User: The target is a bacterial DUF2470 domain-containing protein: MITETLTDLTPERVIEDARQFFTDEGALHSATIVDESETHITLGMFRSRMAISAFPDALEAGRTRVRVSSLRRTDAVGKFLAFIRTGGTEGAGTATE

The starting nanobody, numbered sequentially: QVQLQESGGGLVQAGGSLRLSCAASGRTGILERMGWFRQAPGKEREFVTAIDASGYLRNYADSVKGRFTISRDNAKNTAYLQMNSLKPEDTAVYYCAGREEWSFDPGGEYDYWGQGTQVTVSS

Co-folded model of the target and the binder:
Amino acid sequence: MITETLTDLTPERVIEDARQFFTDEGALHSATIVDESETHITLGMFRSRMAISAFPDALEAGRTRVRVSSLRRTDAVGKFLAFIRTGGTEGAGTATE
Amino acid sequence: QVQLQESGGGLVQAGGSLRLSCAASGRTGILERMGWFRQAPGKEREFVTAIDASGYLRNYADSVKGRFTISRDNAKNTAYLQMNSLKPEDTAVYYCAGREEWSFDPGGEYDYWGQGTQVTVSS
Repeated sequence: MITETLTDLTPERVIEDARQFFTDEGALHSATIVDESETHITLGMFRSRMAISAFPDALEAGRTRVRVSSLRRTDAVGKFLAFIRTGGTEGAGTATE
Repeated sequence: QVQLQESGGGLVQAGGSLRLSCAASGRTGILERMGWFRQAPGKEREFVTAIDASGYLRNYADSVKGRFTISRDNAKNTAYLQMNSLKPEDTAVYYCAGREEWSFDPGGEYDYWGQGTQVTVSS
């Protein structure tokens, strides 16, 4: 499954948030980091793997495109992407559009 | 009750493009999810793509990655499927589906289904 969204977060912030969301104590899913850079993270978990990439969007300047390739756990992917989609607006930022 | 109507299907040569539309009627609210499924003869219906109410959260089956793009126009309550680089294996009846409530599983249950539109890709 390929899942993508746009966010106002920077690519680097998206990857930092993914690391915390999936690996911090009390995280929804216990995951280990298989590989990581400023704009990519690969996570391993029980019978599953998830790769997250974040990059500037080619069409909407100032927006970050986030793409997730996942084997399973589409619920966790959906929750993470819903979180980052709203986190960059600070609640009030969407009122201008 | 919501009704979904697909359009834009047809016959196209391999490498060609088609754009499908799915108009939702019978309701003034925004469907929390709209999606496309397809069924080839003798095969089970399979998930193709989905989009959320915001238009930003999009899902694609691995088989259509990079070739298909989903979008929606909430003012028209319509979803669109742009199909590029079509292959003979994309030949199927394409069904639009809609869901009223939010769900984290894009391949899960949908509340409303269109009657389908035929897409045929010749070699």

Nothing here has been measured, and every structure and outcome is a computed prediction.

The first step is G29S/A53S/L57F/G107S, spread over the three CDRs. What happens?

Expert: Of these binder residues, only L57 has a steady contact, against target L81. Predicted affinity falls sharply. The variant has no reliable docked position, so its contacts cannot show which swap is responsible.

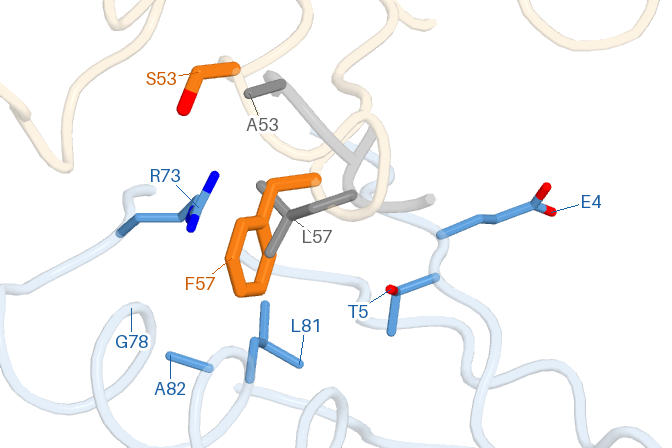
L57F and A53S near target T5 and L81, with old side chains gray, new ones orange and target residues blue. Each close-up shows one of several predicted models, with close polar atoms joined by dashes; the discussion ignores those that don't recur across predictions.

User: What about Y56S/R58K/N59F in CDR2, together with P106R in CDR3?

Expert: Binder Y56 lies against target L6 and R85, and its backbone hydrogen-bonds to T5. Binder R58 pairs backbones with target E4, N59 hydrogen-bonds to target T3, and P106 grazes target M1 and T74. The set is predicted to impair binding severely, leaving no dependable binding mode. Losing the tyrosine's packing or the asparagine's hydrogen bond could each contribute.

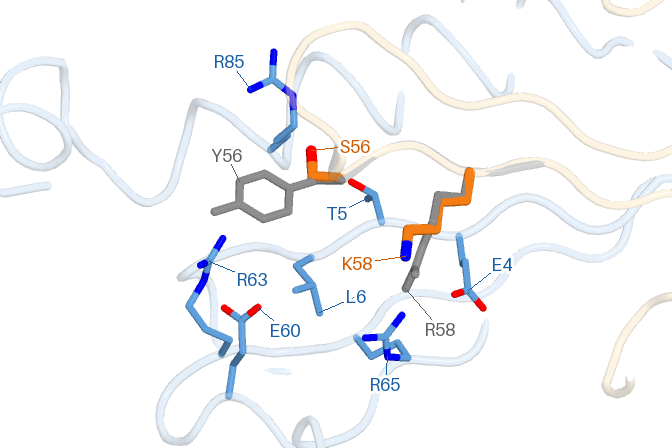
Y56S and R58K laid onto the earlier design's pose, near target E4, L6 and R65.

User: And D105R alone?

Expert: This CDR3 aspartate only brushes target T74, yet predicted affinity falls steeply and the placement becomes uncertain. So faint a contact doesn't explain that. Possibly a positive charge is unwelcome near target R73.

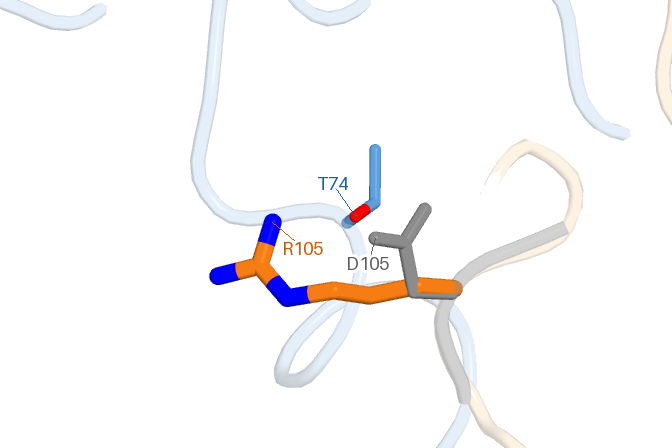
D105R laid onto the earlier design's pose, beside target T74.

User: How does Y56W/F104M fare?

Expert: Binder Y56 rests on target L6 and R85, while F104 in CDR3 covers the target helix at D75, G78 and K79. Predicted affinity falls a long way, with no trustworthy complex to inspect. Both aromatic contacts change at once, so either swap could be the cause.

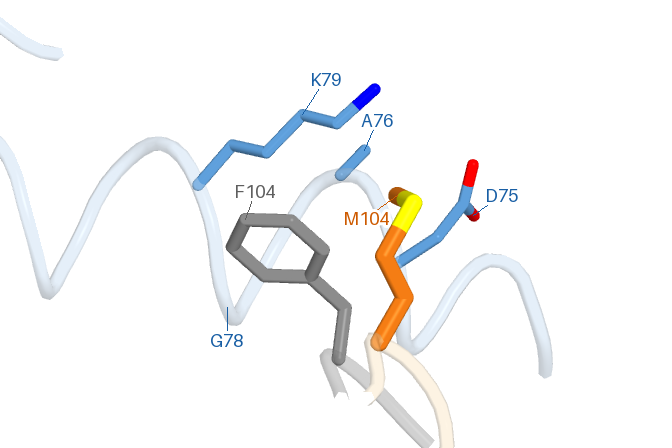
F104M laid onto the earlier design's pose, by target D75, G78 and K79.

User: What does F104W do?

Expert: It enlarges the ring lying on target D75, G78 and K79, and is predicted to impair binding. The docking is again unreliable. Glycine leaves a shallow patch on a helix that a flat ring can cover, but tryptophan may be too broad for this one.

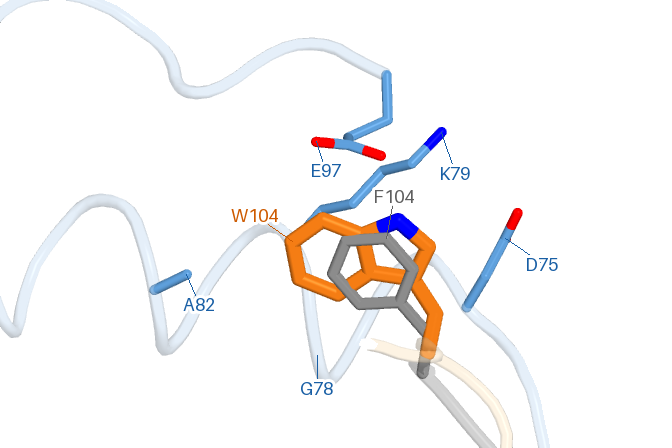
F104W with target D75, G78, K79 and A82.

User: What comes of L57T/R58K?

Expert: Binder L57 touches target L81. Binder R58 pairs backbones with target E4, but sits close to the like charge of target R65. Predicted affinity rises, and this becomes the running best.

Binder T57 now packs against target T5 and hydrogen-bonds to it. K58 keeps the backbone pairing and, though still positive, no longer shows the close approach to target R65. Threonine suits extended backbones and offers a hydroxyl, so better pairing with the target's strand is plausible, as is less repulsion. The two swaps can't be credited separately.

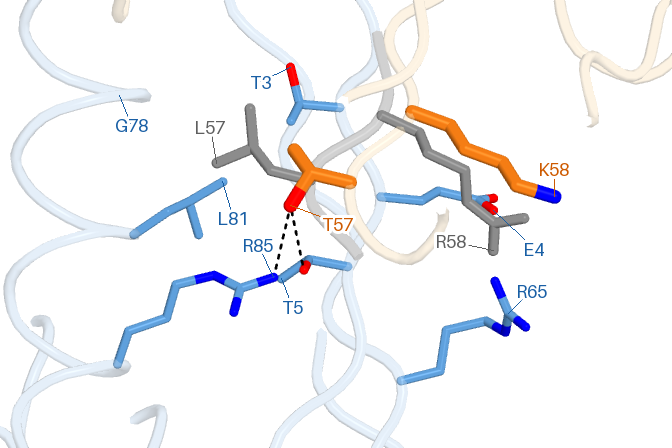
L57T and R58K with target E4, T5, R65 and L81.

User: With those carried forward, what about F104M?

Expert: In the running best, binder F104 contacts target G78, K79 and T96. Predicted affinity falls. Methionine holds on to K79 alone, which suggests that a flexible chain covers this part of the helix less well than a flat ring.

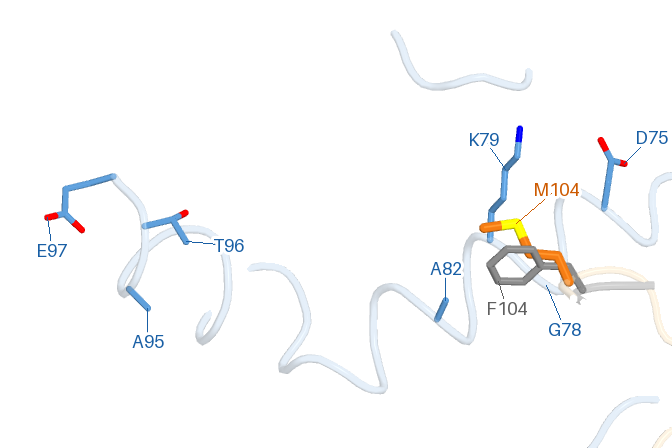
F104M with target G78, K79 and T96.

User: Next is Y56M/W102Y/S103G/F104Y. How does it compare?

Expert: Binder Y56 leans on target L6, and F104 on target G78, K79 and T96. W102 and S103 in CDR3 make no lasting contact. The combination is predicted to improve binding, and all these swaps enter the running best.

Binder Y104 covers target D75, G78 and K79 and reaches the tail from A95 to E97, hydrogen-bonding to the backbone of A95 and T96. M56 only skims the target's strand and R63, and Y102 grazes target G78 and R85. Binder D105 trades a hydrogen bond to target T74 for a salt bridge with R73, which the backbone of binder G107 also engages. CDR3 may be better seated, perhaps helped by a flexible G103, but no swap is isolated.

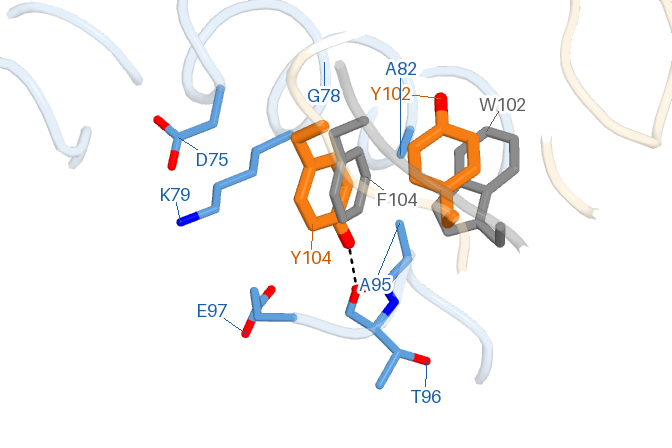
F104Y and W102Y with target D75, G78, K79, A95 and T96.

User: What if G107W is added?

Expert: This CDR3 glycine has just its backbone hydrogen bond to target R73. Predicted affinity rises, and W107 joins the running best. The tryptophan packs against target M1, R73 and T74, spanning the start of the chain and the loop before the helix. The backbone bond and binder D105's salt bridge both disappear, so broad packing seems worth more here than those polar contacts.

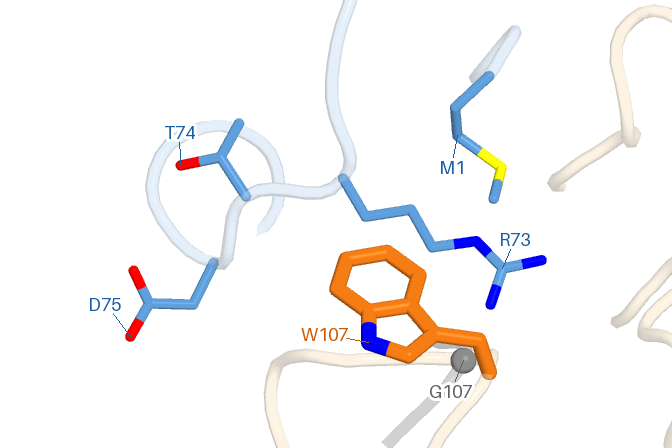
G107W with target M1, R73 and T74.

User: What is the effect of K58R/G103S/Y104F/W107G?

Expert: Binder K58 pairs with the backbone of target E4, and G103 has no stable partner. Y104 sits on target D75, G78 and K79, and W107 on target M1, R73 and T74. These reversions are predicted to impair binding greatly.

Binder R58 and F104 keep the same partners and S103 still has none, but G107 hardly reaches target R73. Binder D105 regains its salt bridge there without rescuing the design. Lost tryptophan packing probably contributes, given the preceding step.

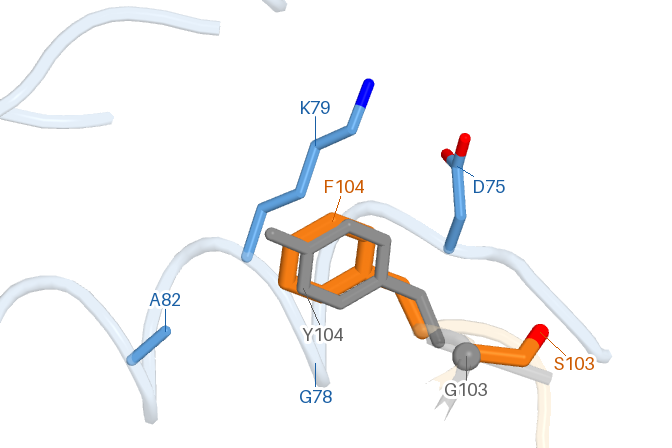
Y104F and G103S with target D75, G78 and K79.

User: And K58R/W107F?

Expert: Binder K58 supplies the backbone pairing with target E4, and W107 spans target M1, R73 and T74. There is a large fall in predicted affinity. Binder R58 still pairs, but F107 misses target T74 and framework F47 loses target M1, although binder S54 gains a hydrogen bond to target R85. The smaller ring may fill the site less well, though the arginine could share the blame.

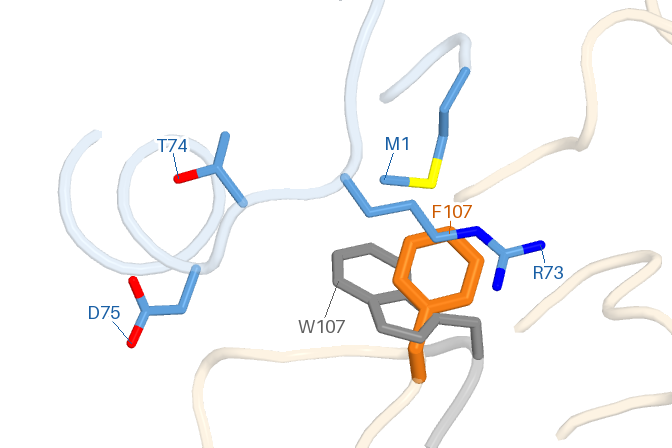
W107F with target M1, R73 and T74.

User: Where does Y104S/W107G lead?

Expert: It replaces the binder rings on the target's helix and on its M1, R73 and T74. Predicted affinity falls heavily. Binder S104 merely brushes target T74, and G107 makes no steady contact. Such small residues presumably leave both surfaces uncovered.

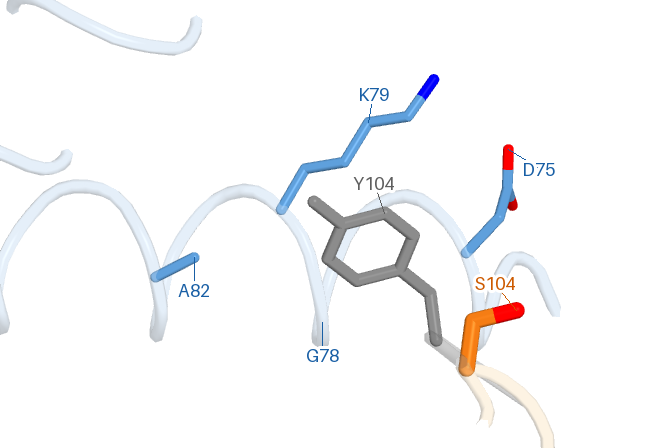
Y104S with target D75, G78 and K79.

User: How about T57Q by itself?

Expert: Binder T57 both packs against target T5 and hydrogen-bonds to it. The swap is predicted to impair binding substantially. Glutamine leaves T5 for target T3 and L81. Farther off, binder F47 loses target M1, Y104 loses target D75, and W107 loses target T74. The longer side chain seems to shift the whole binder, so being polar is probably not enough here.

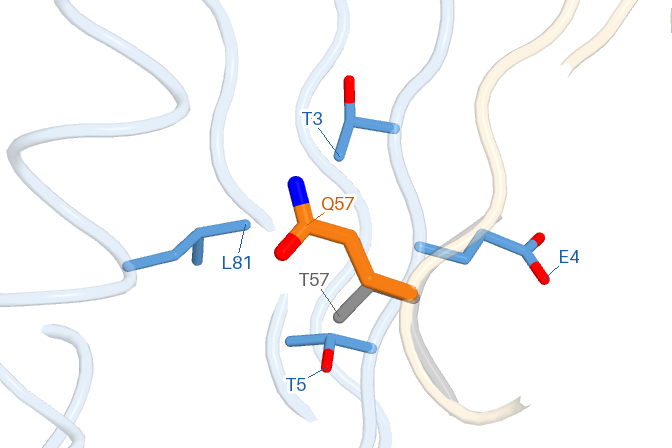
T57Q with target T3, T5 and L81.

User: What happens with M56Y/T57L/Y104F/W107T?

Expert: Binder M56 touches target L6, T57 bonds to target T5, Y104 covers the helix, and W107 lies on target M1, R73 and T74. Predicted affinity falls.

Binder Y56 keeps target L6, and F104 keeps the helix, adding A82. L57 packs on target T5 and L81 but cannot make the side-chain hydrogen bond, while T107 just skims target M1 and T74. Those last two losses are the likelier causes.

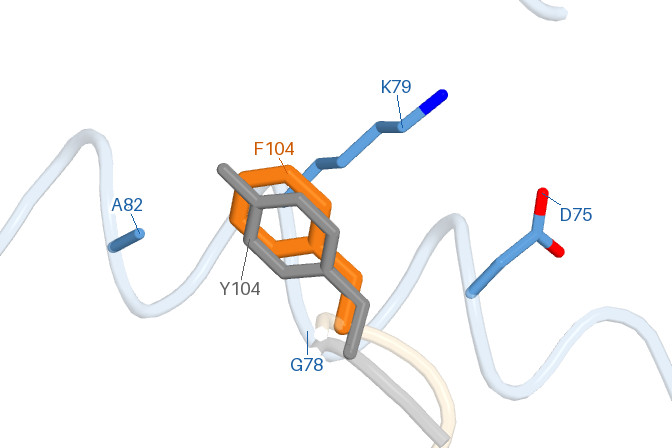
Y104F with target D75, G78, K79 and A82.

User: What about M56F/T57S/K58Y/N59F?

Expert: These CDR2 residues run along the target's first strand, contacting its L6, T5, E4 and T3 respectively. Predicted affinity falls markedly, and no convincing arrangement emerges. The added rings might crowd the strand, and F59 cannot reproduce asparagine's hydrogen bond, but there are no contacts to confirm either idea.

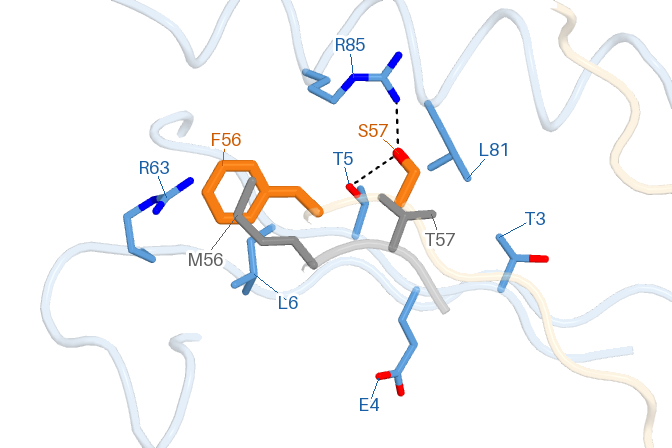
M56F and T57S with target T3, E4, T5 and L6.

User: And K58I/Y104F?

Expert: Binder K58 pairs with target E4, and Y104 rests on target D75, G78 and K79. The pair is predicted to impair binding considerably. Binder I58 keeps the backbone pairing, F104 gives up target D75 for A82, and M56 gains a backbone hydrogen bond to target T5. These modest shifts don't explain so large a loss, though the lysine side chain or tyrosine hydroxyl may matter more than the contacts suggest.

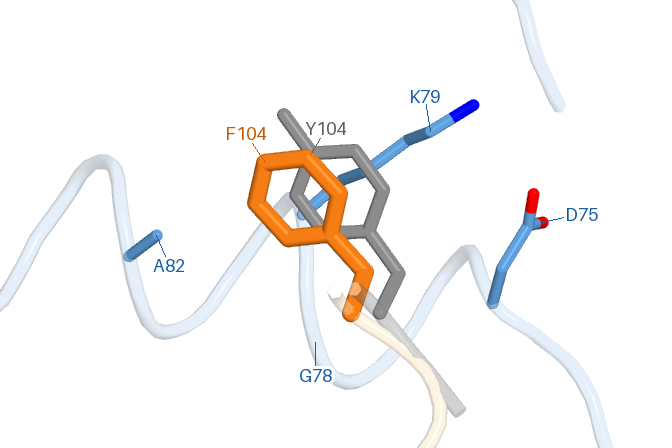
Y104F with target D75, G78, K79 and A82.

User: Which design is best overall?

Expert: The one carrying Y56M/L57T/R58K/W102Y/S103G/F104Y/G107W: QVQLQESGGGLVQAGGSLRLSCAASGRTGILERMGWFRQAPGKEREFVTAIDASGMTKNYADSVKGRFTISRDNAKNTAYLQMNSLKPEDTAVYYCAGREEYGYDPWGEYDYWGQGTQVTVSS

Its predicted affinity is far above the starting design's, and its modelled interface is moderately confident.

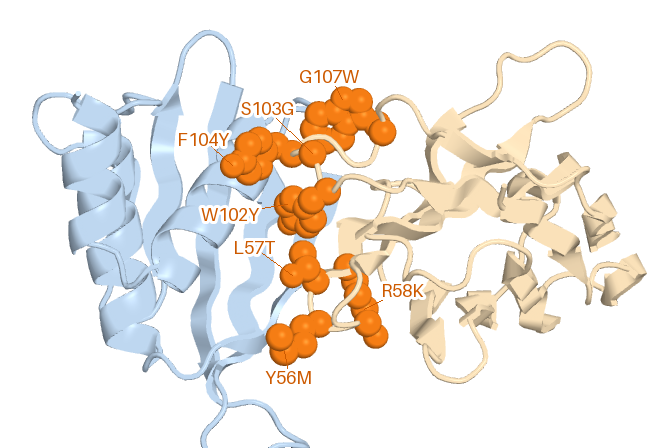
The whole final complex, with the target pale blue, the binder pale orange and side chains that differ from the start as orange spheres.

User: So what does this target want from a binder?

Expert: The predictions favor pairing with its first strand while covering the nearby loop and helix with aromatic rings.

Along the strand, binder K58 and Y60 pair backbones with target E4 and I2, N59 hydrogen-bonds to target T3, and M56 rests on target L6. Position 57 does best with a short, branched, hydroxyl-bearing threonine against target T5. Lysine is favored at 58, though it never changes alone. In the framework, F47 and D62 hold target M1, and K65 packs against target I2.

In CDR3, position 104 favors a single flat ring over target D75, G78 and K79, with tyrosine in the best design. Position 107 favors tryptophan's broad surface across target M1, R73 and T74, even at the cost of a salt bridge.

The predictions argue against glutamine at 57, methionine or tryptophan at 104, and arginine at 105. Combinations that shrink W107 or put several new rings into CDR2 also fare poorly.